# Reading the interface between a minibinder and a helix-turn-helix protein

The target is a helix-turn-helix protein from Bacteroidota, or possibly one domain of it: MANKSEEILYREMSEIDYLLILHIKELRIKKGITQLQLSQKMKLADGFVSKVETLSERAKYSIRHLPLLAKVLGVEIKDVIPSKSATYDLVVLTLRKTNKINNDGSISVKKVVEVINIEPANQLES

The starting design is a minibinder of 87 residues: SKEELKKIEKKLLKELEKKFNALIKKSGVNSEKVQEEYEQAVEKFKTNFKIFVLEGMSEEFIEDEMSDFVDDLMELLELVVKEELAQ

Computed backbone of the complex, before any changes:
Amino acid sequence: MANKSEEILYREMSEIDYLLILHIKELRIKKGITQLQLSQKMKLADGFVSKVETLSERAKYSIRHLPLLAKVLGVEIKDVIPSKSATYDLVVLTLRKTNKINNDGSISVKKVVEVINIEPANQLES
Amino acid sequence: SKEELKKIEKKLLKELEKKFNALIKKSGVNSEKVQEEYEQAVEKFKTNFKIFVLEGMSEEFIEDEMSDFVDDLMELLELVVKEELAQ
């Protein structure tokens, strides 16, 4: 049995940016497009979409990406906009980062990240 | 090689099938819509696998990228099941 390392991280971000990331991820998968393919179709670095979707890094979509996403995904720009409305300006994500387990049970250097909690940022003032 | 790539594809499709069956067993949901979404997931997998092979990507690269894509497909299937349970 392999031992998993675990790291708990916090990321503050605007809720609308978070919802956009989730929305584009769902749309990408529904269209049958991998993270690499979307990055390449957008003519960005190969790892761009992966970094955005991981959430543990600072990468996010910018407003200039919205028309490009619409073109690449074959949808209208209104469909790129998240259907779910943001309730809060800022949220704090609690992220669990662990090592991926290889098929042979060894611990991979590759990380996986899970969102385990979301709270409005003003409730977590330090 | 072609033979090793076919083994990789078969292995990953079996992983997708195993994960899907576990989802169905855990949730108790196995509607016609859920089965249709699973069939579409298998087709999306096969299409992208073929694309990477045609683009000349290495066996290691293809296995890694397509393993991540299996996780993507399962995330979508979990949402479909969740929506059905909420009805």

The site centres on target residues Lys25 to Gln37, where two helical stretches flank a loop of Gly32, Ile33 and Thr34. It also takes in the target's Glu53, Lys100, Asn103 and Lys110. The binder faces it mainly with helices 2 and 3.

All structures and binding outcomes here are computed predictions, and none is measured experimentally. Each variant is made from the best design so far, called the parent, and compared with it.

## Helix 3 and the periphery

Problem: Binder Glu63, on helix 3, has no steady target contact. Does E63N make the binder bind better?

Solution: No, predicted binding stays about the same, and the parent is kept. Asn63 also makes no lasting contact, which probably explains the tolerance. Elsewhere, binder Glu15 comes to rest against target Asn103.

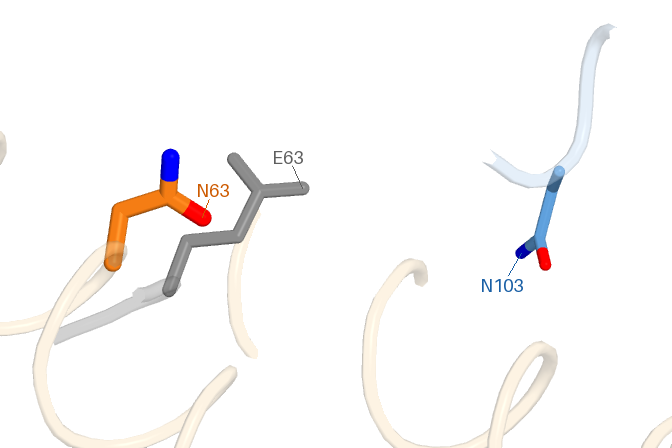
E63N with target Asn103; in the close-ups, the old side chain is gray, the new one orange and target residues blue. Each close-up shows one of several predicted models, with close polar atoms joined by dashes; only those that persist from model to model count as bonds in the text.

Problem: Binder Leu76, on helix 3, lies against target Ile29 and Lys30. Is it true that L76V would impair recognition?

Solution: True, predicted recognition is severely impaired, so Leu76 stays. Val76 touches Ile29 but loses Lys30, suggesting that it is too short to span both.

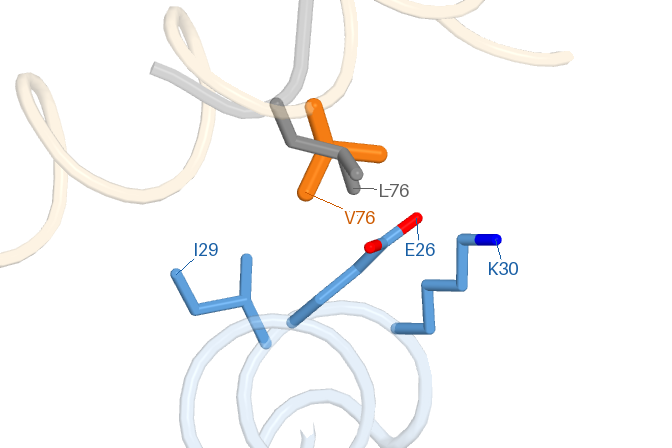
L76V with target Glu26, Ile29 and Lys30.

Problem: Binder Glu37, on helix 2, makes no lasting contact with the target. Does E37D weaken or strengthen the association?

Solution: It weakens the predicted association and is dropped. Asp37 has no steady partner either, while binder Glu15 again meets target Asn103. The contacts do not explain the loss, though aspartate's lower helix propensity may contribute.

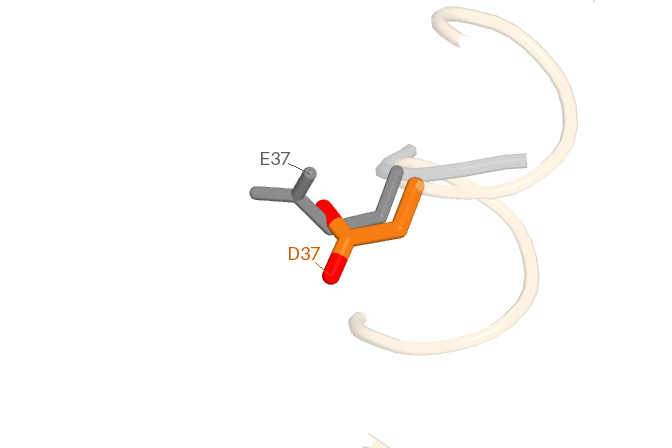
E37D, with no target residue near enough to be drawn.

## Around the target's Gly32 loop

Problem: Binder Lys44, on helix 2, hydrogen-bonds to the backbone of target Lys30 and rests against Lys30 and Gly32. Should K44H be considered a downgrade?

Solution: No, it is a predicted upgrade and becomes the parent. His44 keeps the hydrogen bond and the Gly32 contact but no longer leans on Lys30. Glycine leaves the backbone exposed, and a flat, mostly neutral ring may suit that surface better than a flexible, positive chain.

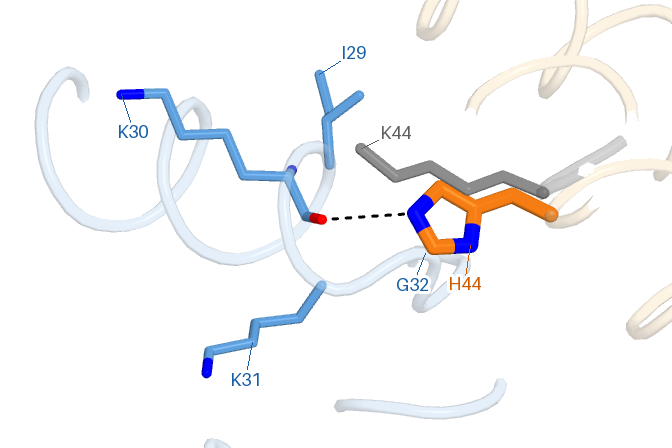
K44H with target Ile29, Lys30, Lys31 and Gly32.

Problem: Binder His44 now bonds to the backbone of target Lys30 and covers Gly32. Does H44R improve binding?

Solution: No, predicted binding is far worse, and His44 stays. Arg44 makes the same contacts as the original lysine, so contacts alone do not explain the drop. A long, positive side chain may be unwelcome beside target Lys30 and Lys31.

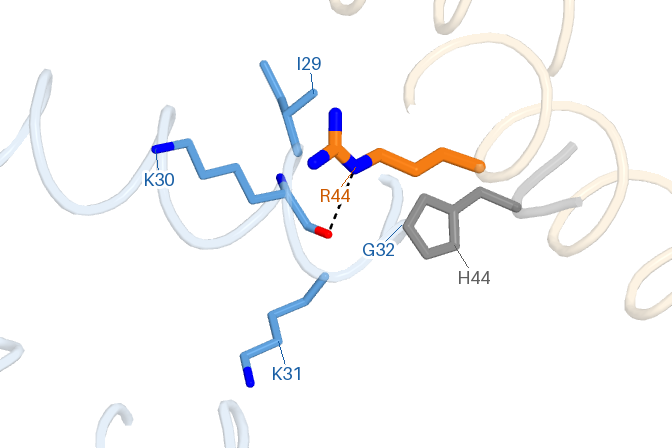
H44R with target Ile29 through Gly32.

Problem: Binder Phe69, on helix 3, sits against target Gly32 and Thr34. F69A would impair recognition: true or false?

Solution: True, predicted recognition suffers greatly, and the parent stands. The variant cannot be placed reliably on the target. Removing the ring probably takes away a large nonpolar surface that seats the loop, and it may also loosen the binder's own packing.

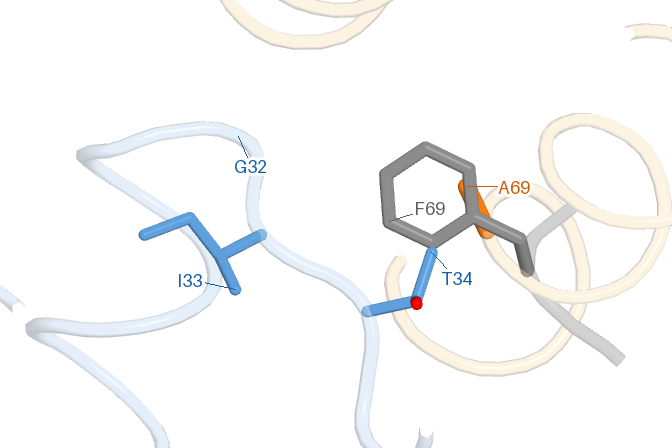
F69A with target Gly32, Ile33 and Thr34.

Problem: Binder His44 engages target Gly32 and the Lys30 backbone, while binder Asp64, on helix 3, forms a salt bridge with target Lys110. Does combining H44F and D64E weaken or strengthen the association?

Solution: It is predicted to do neither, so the parent is kept. Phe44 loses the hydrogen bond but touches target Lys30, Lys31 and Gly32. Glu64 keeps the salt bridge, and binder Ser67 gains a hydrogen bond to target Lys100. Broader ring packing may make up for the lost bond, although the effects of the two mutations cannot be separated.

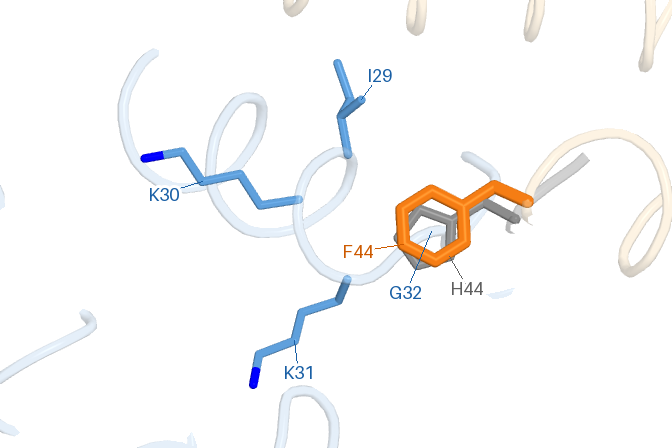
H44F with target Ile29 through Gly32.

Problem: H44V replaces the binder ring that covers target Gly32 and bonds to the Lys30 backbone. Is this variant a downgrade from the parent?

Solution: Yes, it is a large predicted downgrade and is discarded. Val44 retains only the Gly32 contact. Valine offers neither a side-chain hydrogen bond nor a broad, flat face, which likely accounts for the loss.

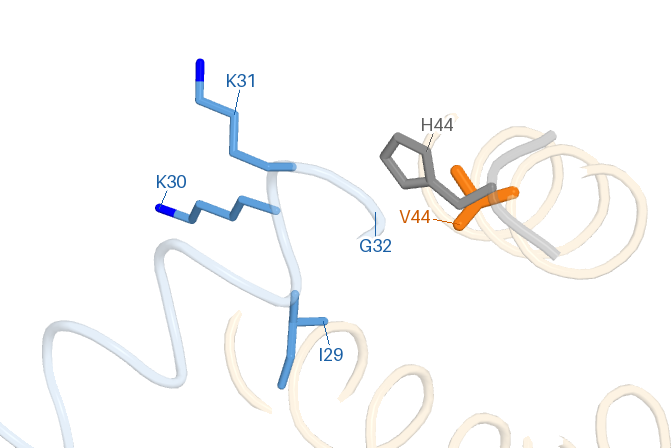
H44V with target Ile29 through Gly32.

Problem: Binder Asn48, on helix 2, hydrogen-bonds to target Gln37 and the Gly32 backbone, and touches Thr34. Does N48D make binding better?

Solution: No, the variant is predicted to bind worse, so Asn48 remains. Asp48 keeps Thr34 and Gln37 but loses the backbone bond, while binder Ser67 gains a bond to target Lys100. Asparagine's amide can donate a hydrogen bond to a backbone carbonyl and aspartate's carboxylate cannot, which is probably the important difference.

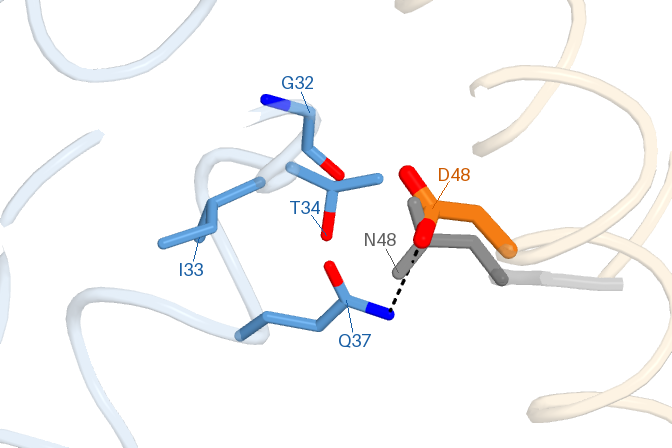
N48D with target Gly32, Ile33, Thr34 and Gln37.

## Target Arg28 and the neighbouring loop

Problem: Binder Asp72, on helix 3, forms a salt bridge with target Arg28, touches Ile29 and lies near the like charge of Glu53. Is it true that D72E would impair recognition?

Solution: True, recognition is predicted to decline, and Asp72 is kept. Glu72 has the same partners, so the contacts give no explanation. The longer chain may simply fit this space less comfortably.

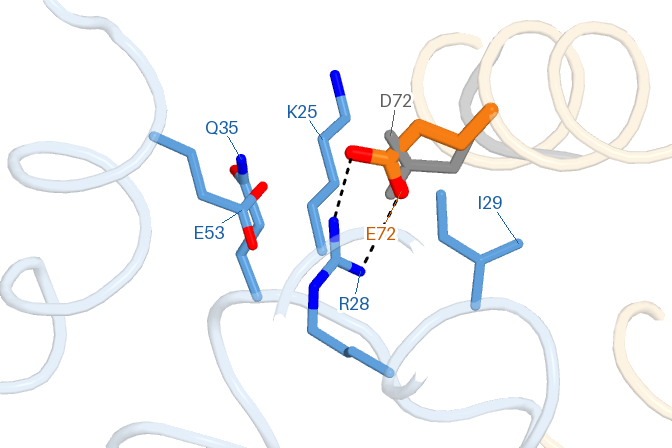
D72E with target Lys25, Arg28, Ile29, Gln35 and Glu53.

Problem: Binder Asn48 meets target Gly32, Thr34 and Gln37, and binder Asp72 meets target Arg28 and Ile29. Do N48Q and D72V together weaken or strengthen the association?

Solution: They weaken the predicted association sharply, and neither is carried forward. No dependable bound arrangement emerges. Valine cannot form the salt bridge, and the longer glutamine may misplace its amide, but either mutation or both could be responsible.

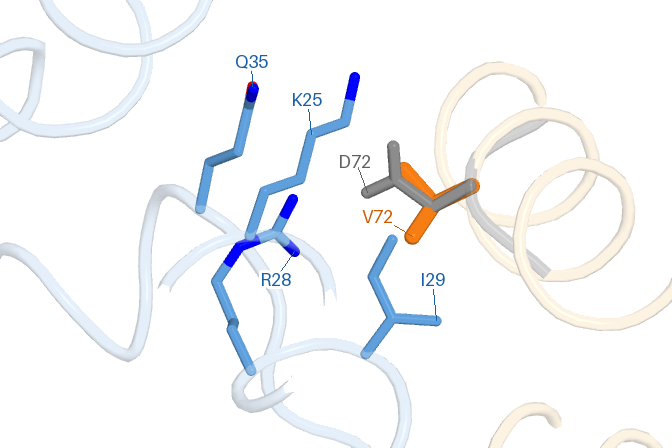
D72V, with the variant laid onto the parent's pose, beside target Lys25, Arg28, Ile29 and Gln35.

Problem: Binder His44 contacts target Lys30 and Gly32, while binder Phe52, also on helix 2, lies across target Thr34, Leu36 and Gln37. Should H44I with F52K count as a downgrade?

Solution: Yes, the prediction is a steep downgrade, and the parent stands. Ile44 touches only Gly32, and Lys52 trades the ring's packing for a hydrogen bond to Thr34. Isoleucine may share valine's shortcomings at position 44, so the cost of losing Phe52 alone is unknown.

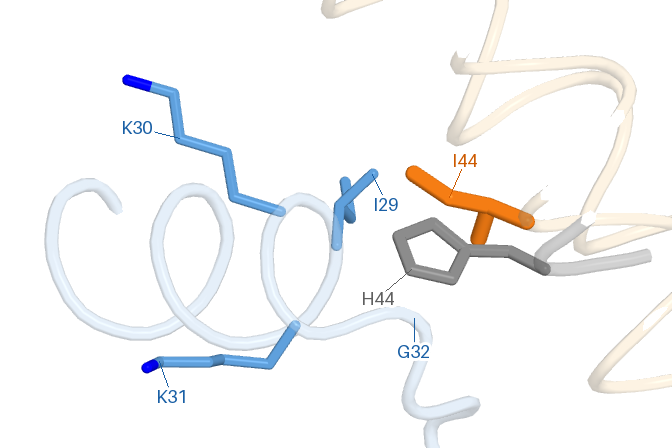
H44I with target Ile29 through Gly32.

Problem: Binder Asp72 pairs with target Arg28 and touches Ile29, close to the negative Glu53. Does D72L help the binder bind?

Solution: No, predicted binding is much worse, and Asp72 stays. This variant also lacks a reliable placement on the target. The Arg28 salt bridge probably matters more than any relief from repulsion by Glu53. Taken with D72E, this suggests that both charge and short length count here.

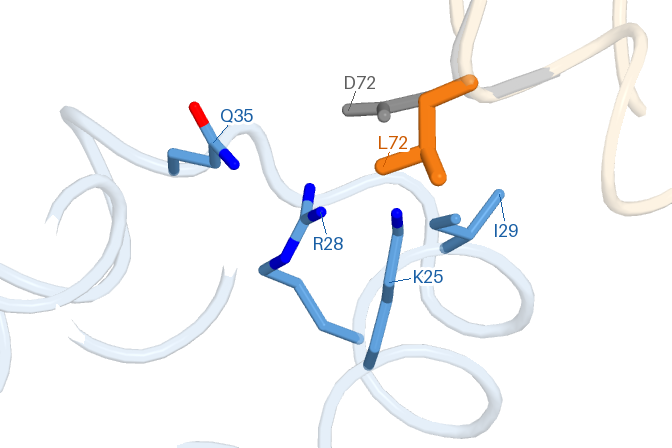
D72L, laid onto the parent's pose, with target Lys25, Arg28, Ile29 and Gln35.

## The flanks at target Leu36 and Lys25

Problem: Binder Glu65, on helix 3, only grazes target Leu36. E65Y would impair recognition: true or false?

Solution: True, modelled recognition is badly impaired, and the mutation is dropped. Tyr65 makes fuller contact with Leu36, so the contacts do not account for the result. The bulky ring may disturb how the helices sit.

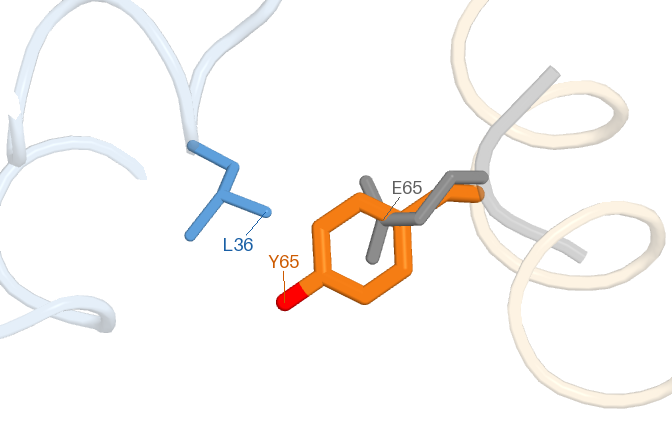
E65Y with target Leu36.

Problem: Binder Glu75, on helix 3, forms a salt bridge with target Lys25. Does E75D weaken or strengthen the association?

Solution: It strengthens the predicted association and joins K44H in the new parent. Asp75 keeps the salt bridge and also nestles against Lys25, while binder Ser67 gains a hydrogen bond to target Lys100. The shorter acid may hold the lysine in a snugger, less mobile pair.

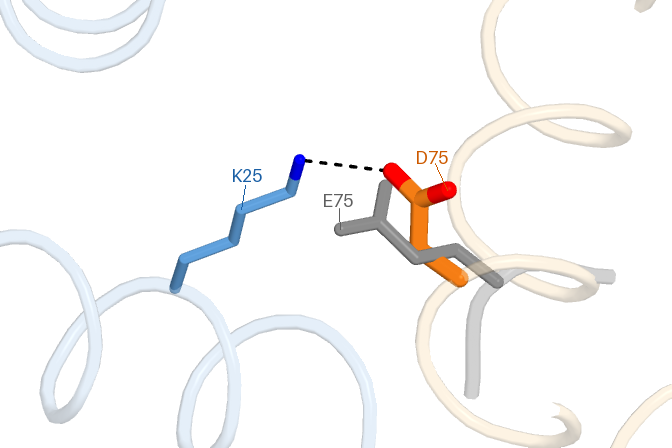
E75D with target Lys25.

Problem: Binder Leu76 still spans target Ile29 and Lys30. Is L76K a downgrade from the new parent?

Solution: Yes, a major downgrade is predicted, so Leu76 remains. Lys76 touches only Ile29, although binder Phe52 picks up contact with target Leu36. As with valine, the lost Lys30 contact is a likely cause, here perhaps through repulsion between positive charges.

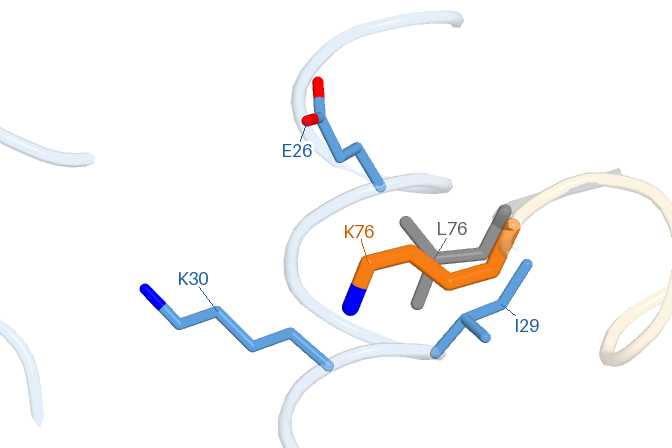
L76K with target Glu26, Ile29 and Lys30.

Problem: Binder Gln40, on helix 2, has no steady target contact, and binder Phe61, on helix 3, rests on target Leu36. Do Q40I and F61K together improve binding?

Solution: Yes, predicted binding goes up, and both are carried forward. Ile40 has no lasting target contact, Lys61 only brushes Leu36, and the bond from binder Ser67 to target Lys100 disappears. These contacts do not explain the gain. The pair might benefit the binder's own fold, but neither mutation can be credited alone.

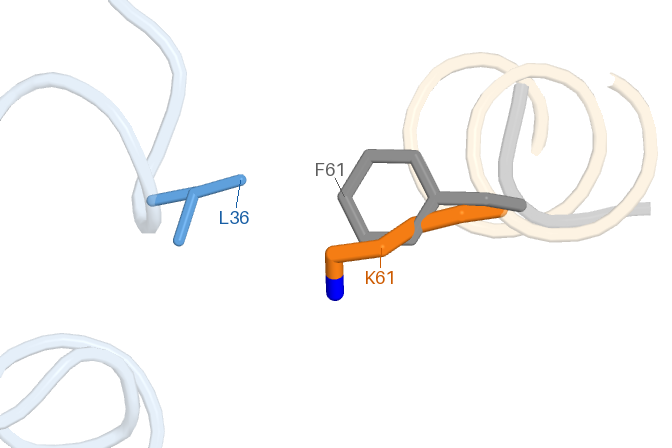
F61K with target Leu36.

## The whole interface

The best design overall carries Q40I, K44H, F61K and E75D: SKEELKKIEKKLLKELEKKFNALIKKSGVNSEKVQEEYEIAVEHFKTNFKIFVLEGMSEEKIEDEMSDFVDDLMDLLELVVKEELAQ

It is predicted to bind far better than the starting design, and its interface is modelled with confidence.

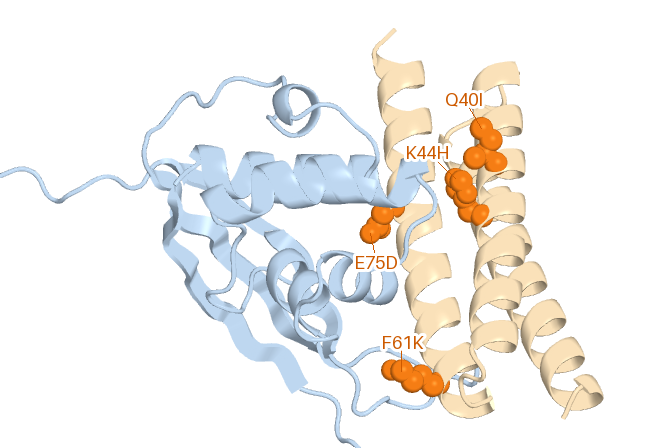
The final complex, with the target pale blue, the binder pale orange and side chains that differ from the start as orange spheres.

## What this target wants from a binder

Around the target's Gly32 loop, the predictions favor flat rings and hydrogen bonds to the backbone. Histidine does best at binder position 44, and phenylalanine is tolerated there alongside D64E. Position 48 favors asparagine's amide over an acid, and position 69 favors phenylalanine's ring over a small side chain. Binder Phe52 covers target Thr34 and Gln37, though it is never tested alone.

Along the target helix from Lys25 to Lys30, the predictions favor short acids beside a nonpolar side chain with enough reach. Binder Asp72 pairs with target Arg28, binder Asp75 pairs with target Lys25, and binder Leu76 spans target Ile29 and Lys30. Further acids meet the target's loop lysines in the final model, with binder Asp64 and Asp68 at Lys110 and binder Asp71 at Lys100, but their individual worth is untested.

On the binder, the predictions argue against arginine or valine at 44, leucine or glutamate at 72, valine or lysine at 76, and tyrosine at 65. Positions outside the interface also deserve care, since aspartate at 37 lowers predicted binding without any steady contact with the target.